Interviewer: A phenylalanine stands out near the start of our target, an acyl carrier protein from the Terrabacteria group. The binder is an antibody Fv.

Target: MIFEKVSQMIASKFNVAADTLTPETLLKEDLNIDSLESVELIMELEETFSLSVKDQDMATLKTVGDIVNYITSHANKRA

Starting design: VH: EVQLQQSGAELVKPGASVKLSCTASGFTFKDYLIHWVKQRPEKGLEWIGRIFPKVGTTKYDPKFQDKATITADTSSNTAYLQLSSLTSEDTAVYYCAGSETFFLLYWGQGTTLTVSS VL: DIQMTQSPASLSASVGETVTITCRASGNIYGGLAWYQQKQGKSPQLLVYNADVLGDGVPSRFSGSGSGTQYSLKINSLQPEDFGSYYCQHFSAYGTTFGGGTKLEIK

Predicted complex (target, then binder):
Amino acid sequence: MIFEKVSQMIASKFNVAADTLTPETLLKEDLNIDSLESVELIMELEETFSLSVKDQDMATLKTVGDIVNYITSHANKRA
Amino acid sequence: EVQLQQSGAELVKPGASVKLSCTASGFTFKDYLIHWVKQRPEKGLEWIGRIFPKVGTTKYDPKFQDKATITADTSSNTAYLQLSSLTSEDTAVYYCAGSETFFLLYWGQGTTLTVSS
Amino acid sequence: DIQMTQSPASLSASVGETVTITCRASGNIYGGLAWYQQKQGKSPQLLVYNADVLGDGVPSRFSGSGSGTQYSLKINSLQPEDFGSYYCQHFSAYGTTFGGGTKLEIK
Repeated sequence: MIFEKVSQMIASKFNVAADTLTPETLLKEDLNIDSLESVELIMELEETFSLSVKDQDMATLKTVGDIVNYITSHANKRA
Repeated sequence: EVQLQQSGAELVKPGASVKLSCTASGFTFKDYLIHWVKQRPEKGLEWIGRIFPKVGTTKYDPKFQDKATITADTSSNTAYLQLSSLTSEDTAVYYCAGSETFFLLYWGQGTTLTVSS
Repeated sequence: DIQMTQSPASLSASVGETVTITCRASGNIYGGLAWYQQKQGKSPQLLVYNADVLGDGVPSRFSGSGSGTQYSLKINSLQPEDFGSYYCQHFSAYGTTFGGGTKLEIK
């Protein structure tokens, strides 16, 4: 499941409990992930899911659910 | 196979309450947002709210904040919609729907609620 | 709060025609939009999500497009099974809103 994989990645990278994450969890406001950390997370997502996040789309990825939504539309459609 | 199976039609009197159910199979229920959608005759779709069962957090459209209560039981893979203080305006088909994110991928078959004296 | 204005409310067309249904958002929704088809007596079904991504098993004659506040669903070469109602949905972490719907009828 994409949500579970994304949640585990965030939990591991930022030392938060994975079982507290929801699709509505805000990366910045709830998890205190700053701009540099966001770029680092995006790069890890790109590698893990073999996708490329467009610069114009980066600002739309505010919650865990936004990340899952982006991966759902981009990772599987390349196969 | 992913399925959302909804409870049967209800005929209730004004002023009563009703609790509708939506049982999931074929996916990890607790990791999905479960939404409830209202459709009155000759009307479009209205979003009532959603729940994330793993944590129990909910979100409602303001129109339904005082009408609807959404709950879930992860042990039975079932989400519930409770509607209170029923009036004729609550007569509608109610759908549950779900996905891992905010759009509505899987839909239940709908439950018809009729509020009549 | 984002409001969705869907147009037209109804549309008559013949088999083989191409039709376009539009949704306009009251503010930028950044592609957070889905399209659903509902045949009479049935549950809605996902057609398009993220503005332009077809759902699994959806025929390629359906396509979504748009950005910002203006979004469209295009149906090329209408088939008899395409008649029914269509709804757009703005979706986000903060809530969701459906458009008013478009009834597509056979001419």

Designer: Every structure and binding effect here is computed, not measured. H: and L: mark the antibody's heavy and light chains, each numbered sequentially; unprefixed residues are the target's.

Interviewer: H:Thr101 hydrogen-bonds to the Gly65 backbone and rests on Asn69; L:Tyr30 has no steady contact. Is H:Thr101→Val/L:Tyr30→Asp likely to reinforce binding?

Designer: No, it likely undermines it badly, leaving no reliable pose. Valine lacks threonine's hydroxyl, which may matter, but the two mutations are confounded.

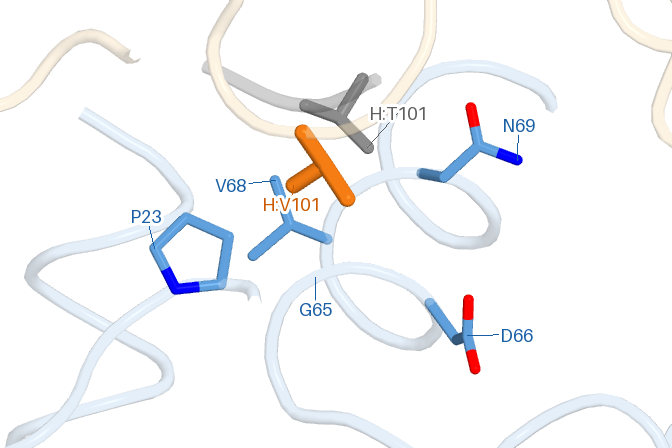
H:Thr101→Val overlaid on the parent pose near Gly65 and Asn69, with the old side chain gray, the new orange and target residues blue. Throughout, dashed lines are the polar contacts of just the one model drawn; the discussion ignores those that don't recur across predictions.

Interviewer: H:Asp31 touches Phe3 near the like-charged Glu4, H:Phe52 covers Phe3, Thr22 and Pro23, and L:Tyr49 meets Thr72 and Ser73. How would H:Asp31→Glu/H:Phe52→Leu/L:Tyr49→His change the interaction?

Designer: It is predicted to weaken it greatly, with no dependable placement. Glutamate keeps the repulsive charge, and leucine may cover less of that patch.

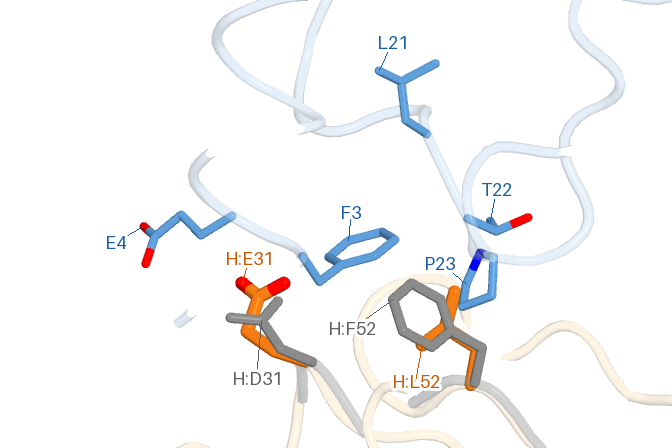
H:Asp31→Glu/H:Phe52→Leu overlaid on the parent pose near Phe3, Glu4 and Pro23.

Interviewer: H:Tyr32 leans on Met1, and H:Thr101 bonds to Gly65. Is H:Tyr32→Phe/H:Thr101→Val bad news?

Designer: Yes, very bad in the model, which finds no convincing pose. Valine at H:101 is a repeat suspect, though never tested alone.

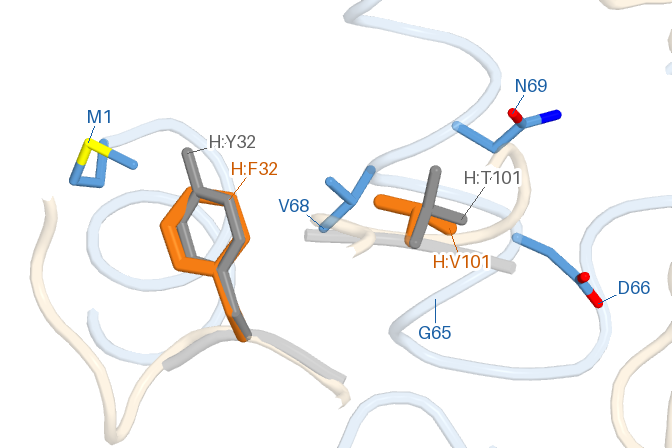
H:Tyr32→Phe/H:Thr101→Val overlaid on the parent pose near Met1, Gly65 and Asn69.

Interviewer: H:Val55 touches Thr22, and H:Phe102 lies against Pro23 and Gly65. Does H:Val55→Lys/H:Phe102→Tyr reinforce the interaction?

Designer: No, predicted binding falls sharply and the pose becomes uncertain. Both add polar groups at nonpolar contacts, possibly a poor fit.

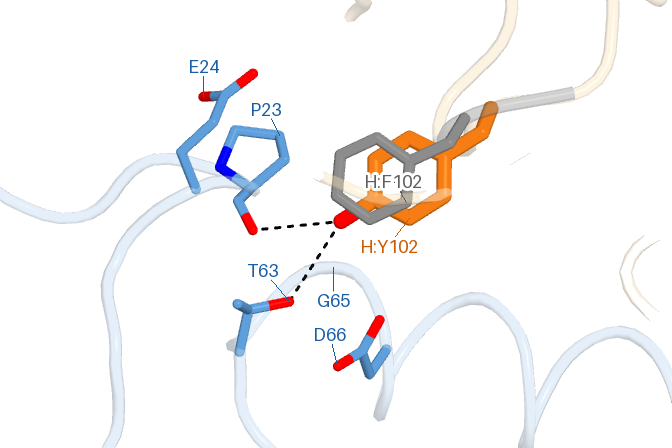
H:Phe102→Tyr near Pro23, Thr63 and Gly65.

Interviewer: L:Tyr30 is free, while L:Tyr49 rests on Thr72 and Ser73. What would L:Tyr30→Asp/L:Tyr49→Pro do?

Designer: It is expected to strengthen binding, and this becomes the parent sequence. L:Asp30 grazes Thr60, and L:Pro49 grazes Asn69 and Ser73. L:Asn50 loses hydrogen bonds, but H:Thr101 reaches Val68 and H:Phe103 settles on Asn69 and Thr72. Perhaps removing the tyrosine at L:49 makes room for that heavy-chain loop.

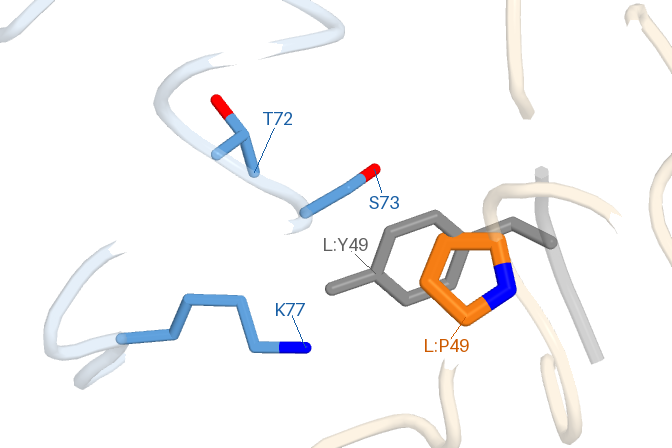
L:Tyr49→Pro near Thr72 and Ser73.

Interviewer: With H:Phe103 on Asn69 and Thr72, and L:Gly55 making no steady contact, is H:Phe103→Tyr/L:Gly55→Ser bad news?

Designer: Yes, the prediction is far worse, without a trustworthy pose. The ring may have no room for a hydroxyl, although the serine could contribute.

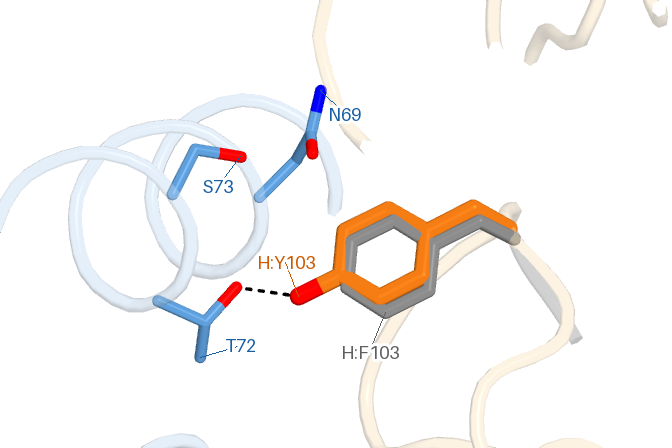
H:Phe103→Tyr near Asn69 and Thr72.

Interviewer: H:Asp31 still sits by Phe3 and Glu4, and L:Pro49 skims Asn69 and Ser73. Is H:Asp31→Phe/L:Pro49→Thr likely to reinforce binding?

Designer: Yes, likely reinforced, and both carry forward. H:Phe31 spreads across Met1, Phe3 and Glu4, plausibly replacing repulsion with hydrophobic contact. L:Thr49 only brushes Ser73, to which L:Asn50 regains its hydrogen bond, while the heavy-chain loop loses some packing.

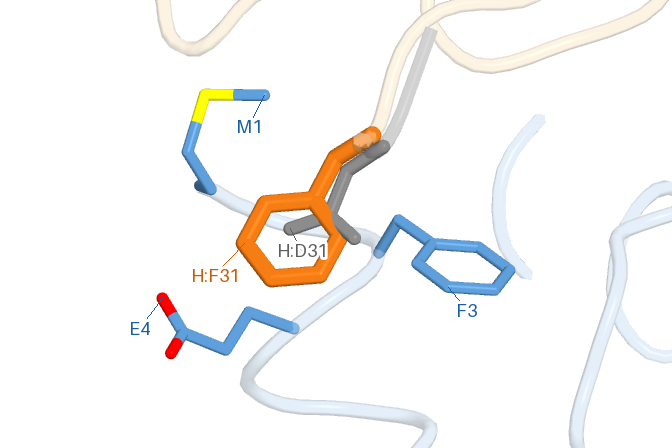
H:Asp31→Phe near Met1, Phe3 and Glu4.

Interviewer: H:Thr28 touches Met1, H:Phe31 covers Met1, Phe3 and Glu4, and H:Phe52 spans Phe3, Thr22 and Pro23. How would H:Thr28→Met/H:Phe31→Met/H:Phe52→Ser change things?

Designer: It would greatly weaken predicted binding, and no clear pose emerges. Losing both rings around Phe3 is a plausible cause.

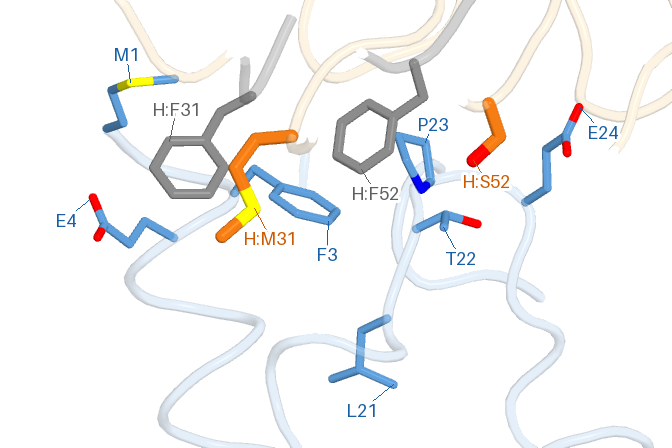
H:Phe31→Met/H:Phe52→Ser near Met1, Phe3 and Pro23.

Interviewer: H:Lys54 lies against Asp19, and L:Asn50 hydrogen-bonds to Asn69 and Ser73. Is H:Lys54→Gly/L:Asn50→Tyr bad news?

Designer: No, the model makes it good news, and it is the new parent sequence. H:Gly54 loses contact, but L:Tyr50 lies along Asn69, Tyr70, Ser73 and His74, suggesting that this helix suits a broad ring. H:Phe102's backbone now bonds to Asn69, and L:Thr49 to Ser73. H:Thr101 gains Thr72 and gives up its Gly65 bond, so that bond looks dispensable here.

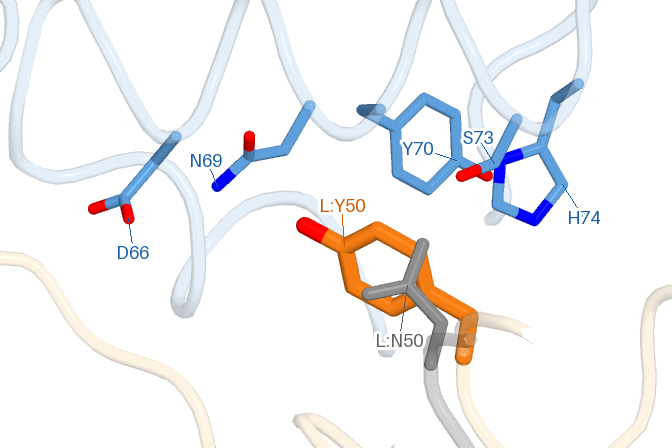
L:Asn50→Tyr near Asn69, Tyr70, Ser73 and His74.

Interviewer: H:Arg50 forms a salt bridge with Glu24, and H:Thr57 skims Thr22 and Glu24. Does H:Arg50→Thr/H:Thr57→Pro reinforce binding?

Designer: No, it likely undermines it severely. H:Thr50 loses contact and H:Pro57 just brushes Glu24. H:Lys59 takes up a salt bridge to Glu24, apparently an inadequate substitute, though proline may also disturb the loop.

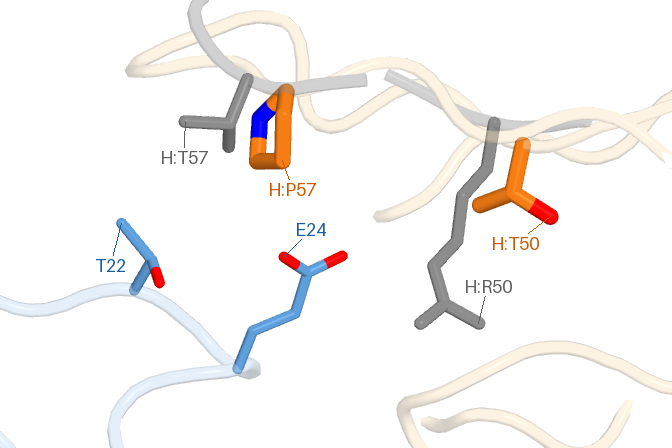
H:Arg50→Thr/H:Thr57→Pro near Thr22 and Glu24.

Interviewer: H:Tyr32 meets Met1, and L:Val53 meets His74. How would H:Tyr32→Met/L:Val53→Ser affect the interaction?

Designer: It would weaken it, by this prediction. H:Met32 leaves Met1, which H:Phe27 picks up, and L:Ser53 only grazes Ser73 and His74. Thinner packing at His74 may be part of the cost.

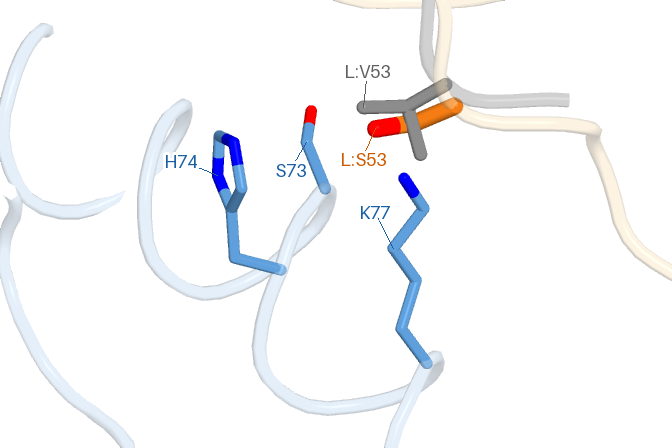
L:Val53→Ser near Ser73 and His74.

Interviewer: H:Thr28 rests on Met1, and L:Thr49 bonds to Ser73. Is H:Thr28→Ile/L:Thr49→Ser bad news?

Designer: Neither good nor bad for computed binding, so the parent sequence stays. Isoleucine still meets Met1 and serine keeps the hydrogen bond, which probably explains the tie.

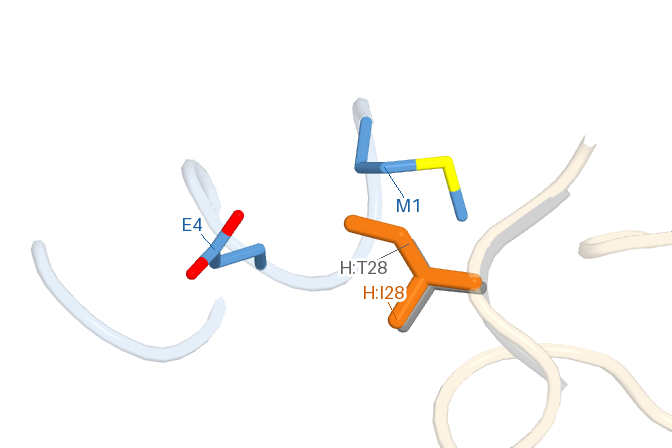
H:Thr28→Ile near Met1 and Glu4.

Interviewer: H:Tyr32 touches Met1; H:Phe102 lies on Pro23, Gly65 and Asn69. Is H:Tyr32→Leu/H:Phe102→Tyr likely to reinforce binding?

Designer: No, it is predicted to be much weaker. H:Leu32 loses Met1, while H:Tyr102 hydrogen-bonds to Thr63 and the backbones of Pro23 and Asp66. Those gains don't explain the drop. Both trials with this tyrosine fare badly, perhaps because burying a hydroxyl costs more than its bonds return.

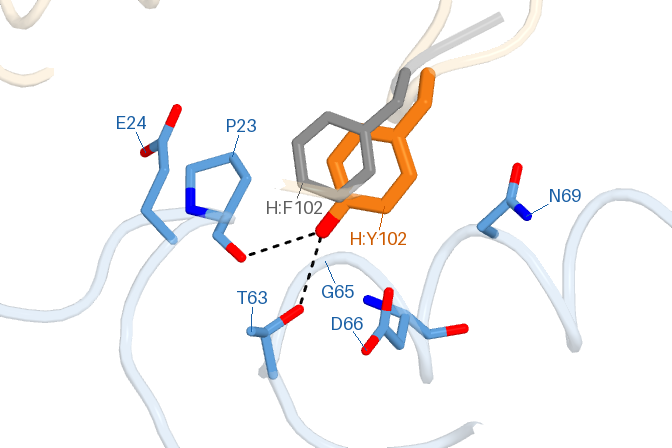
H:Phe102→Tyr near Pro23, Thr63 and Asp66.

Interviewer: H:Val55 sits on Thr22, L:Asp56 skims Arg78, and L:Phe91 skims Asn69. What would H:Val55→Arg/L:Asp56→Glu/L:Phe91→Leu do?

Designer: It would weaken modelled binding drastically, leaving no credible pose. As with lysine, a long charged side chain may not suit H:55, but neither is tested alone.

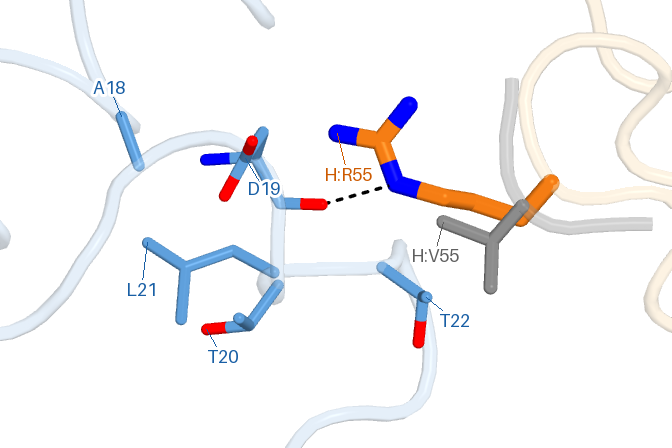
H:Val55→Arg near Asp19, Thr20 and Thr22.

Interviewer: H:Tyr32 rests on Met1; L:Gly32 and L:Gly55 have no steady contacts. Is H:Tyr32→Val/L:Gly32→Ser/L:Gly55→His bad news?

Designer: No, it's predicted good news, and all three join the parent sequence. H:Val32 only brushes Met1, and the other two hold no contact. Yet L:Tyr50 gains a hydrogen bond to the Tyr70 backbone, and L:Asp56 a salt bridge with Lys77. The benefit may be indirect, through loop positioning.

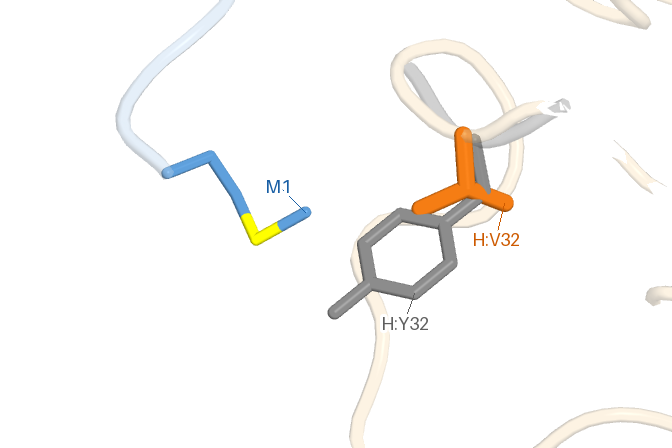
H:Tyr32→Val near Met1.

Interviewer: H:Arg50 pairs with Glu24, H:Val55 touches Thr22, and H:Glu100 lies on Met1 and Ile2, bonding to the Ile2 and Phe3 backbones. Does H:Arg50→His/H:Val55→His/H:Glu100→Phe reinforce binding?

Designer: No, it likely undermines it heavily. H:His55 touches Thr20 and Thr22 and bonds to the Asp19 backbone, but H:His50 offers Glu24 only a hydrogen bond, and H:Phe100 keeps only Met1. Light-chain contacts with Thr60 and Thr63 also go. Losing the salt bridge and glutamate's backbone bonds probably outweighs the gains.

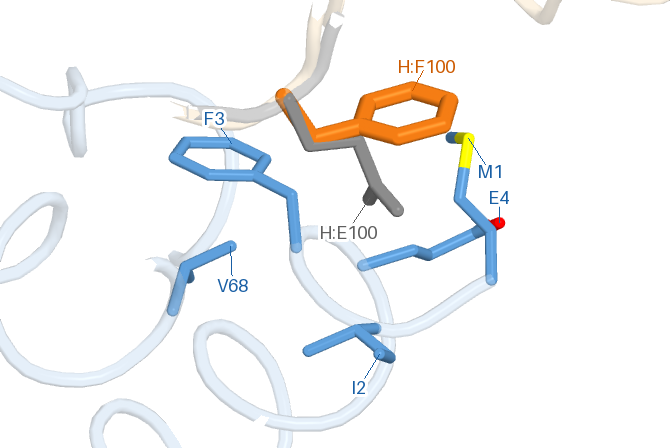
H:Glu100→Phe near Met1, Ile2 and Phe3.

Interviewer: Which design comes out best overall?

Designer: The parent sequence reached with H:Tyr32→Val/L:Gly32→Ser/L:Gly55→His. It also carries H:Asp31→Phe/H:Lys54→Gly/L:Tyr30→Asp/L:Tyr49→Thr/L:Asn50→Tyr. Its modelled interface is confident, and its predicted binding is far better than the starting design's.

Final design: VH: EVQLQQSGAELVKPGASVKLSCTASGFTFKFVLIHWVKQRPEKGLEWIGRIFPGVGTTKYDPKFQDKATITADTSSNTAYLQLSSLTSEDTAVYYCAGSETFFLLYWGQGTTLTVSS VL: DIQMTQSPASLSASVGETVTITCRASGNIDGSLAWYQQKQGKSPQLLVTYADVLHDGVPSRFSGSGSGTQYSLKINSLQPEDFGSYYCQHFSAYGTTFGGGTKLEIK

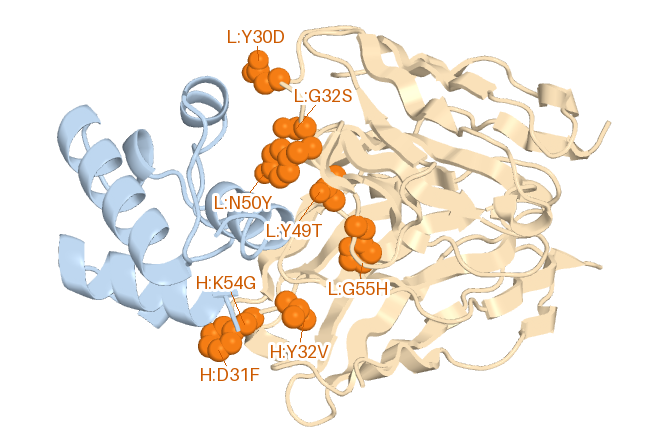
The whole final complex, with the target pale blue, the binder pale orange and side chains that differ from the start as orange spheres.

Interviewer: What does this target want from a binder?

Designer: The predictions favor phenylalanines at H:31 and H:52 around Phe3, at H:102 against Pro23 and Gly65, and at H:103 against Asn69 and Thr72. They favor well-placed charges: H:Glu100 at the Ile2 and Phe3 backbones, H:Arg50 at Glu24 and L:Asp56 at Lys77. Along the helix from Asn69 to His74, they prefer tyrosine at L:50, a small hydroxyl-bearing residue at L:49, valine at L:53 and threonine at H:101.

Since mutations always come in groups, the warnings are inferences. The predictions argue against an acid at H:31 beside Glu4, tyrosine at H:102 or H:103, valine at H:101, bulky basic residues at H:55, and giving up H:Phe52, H:Arg50 or H:Glu100.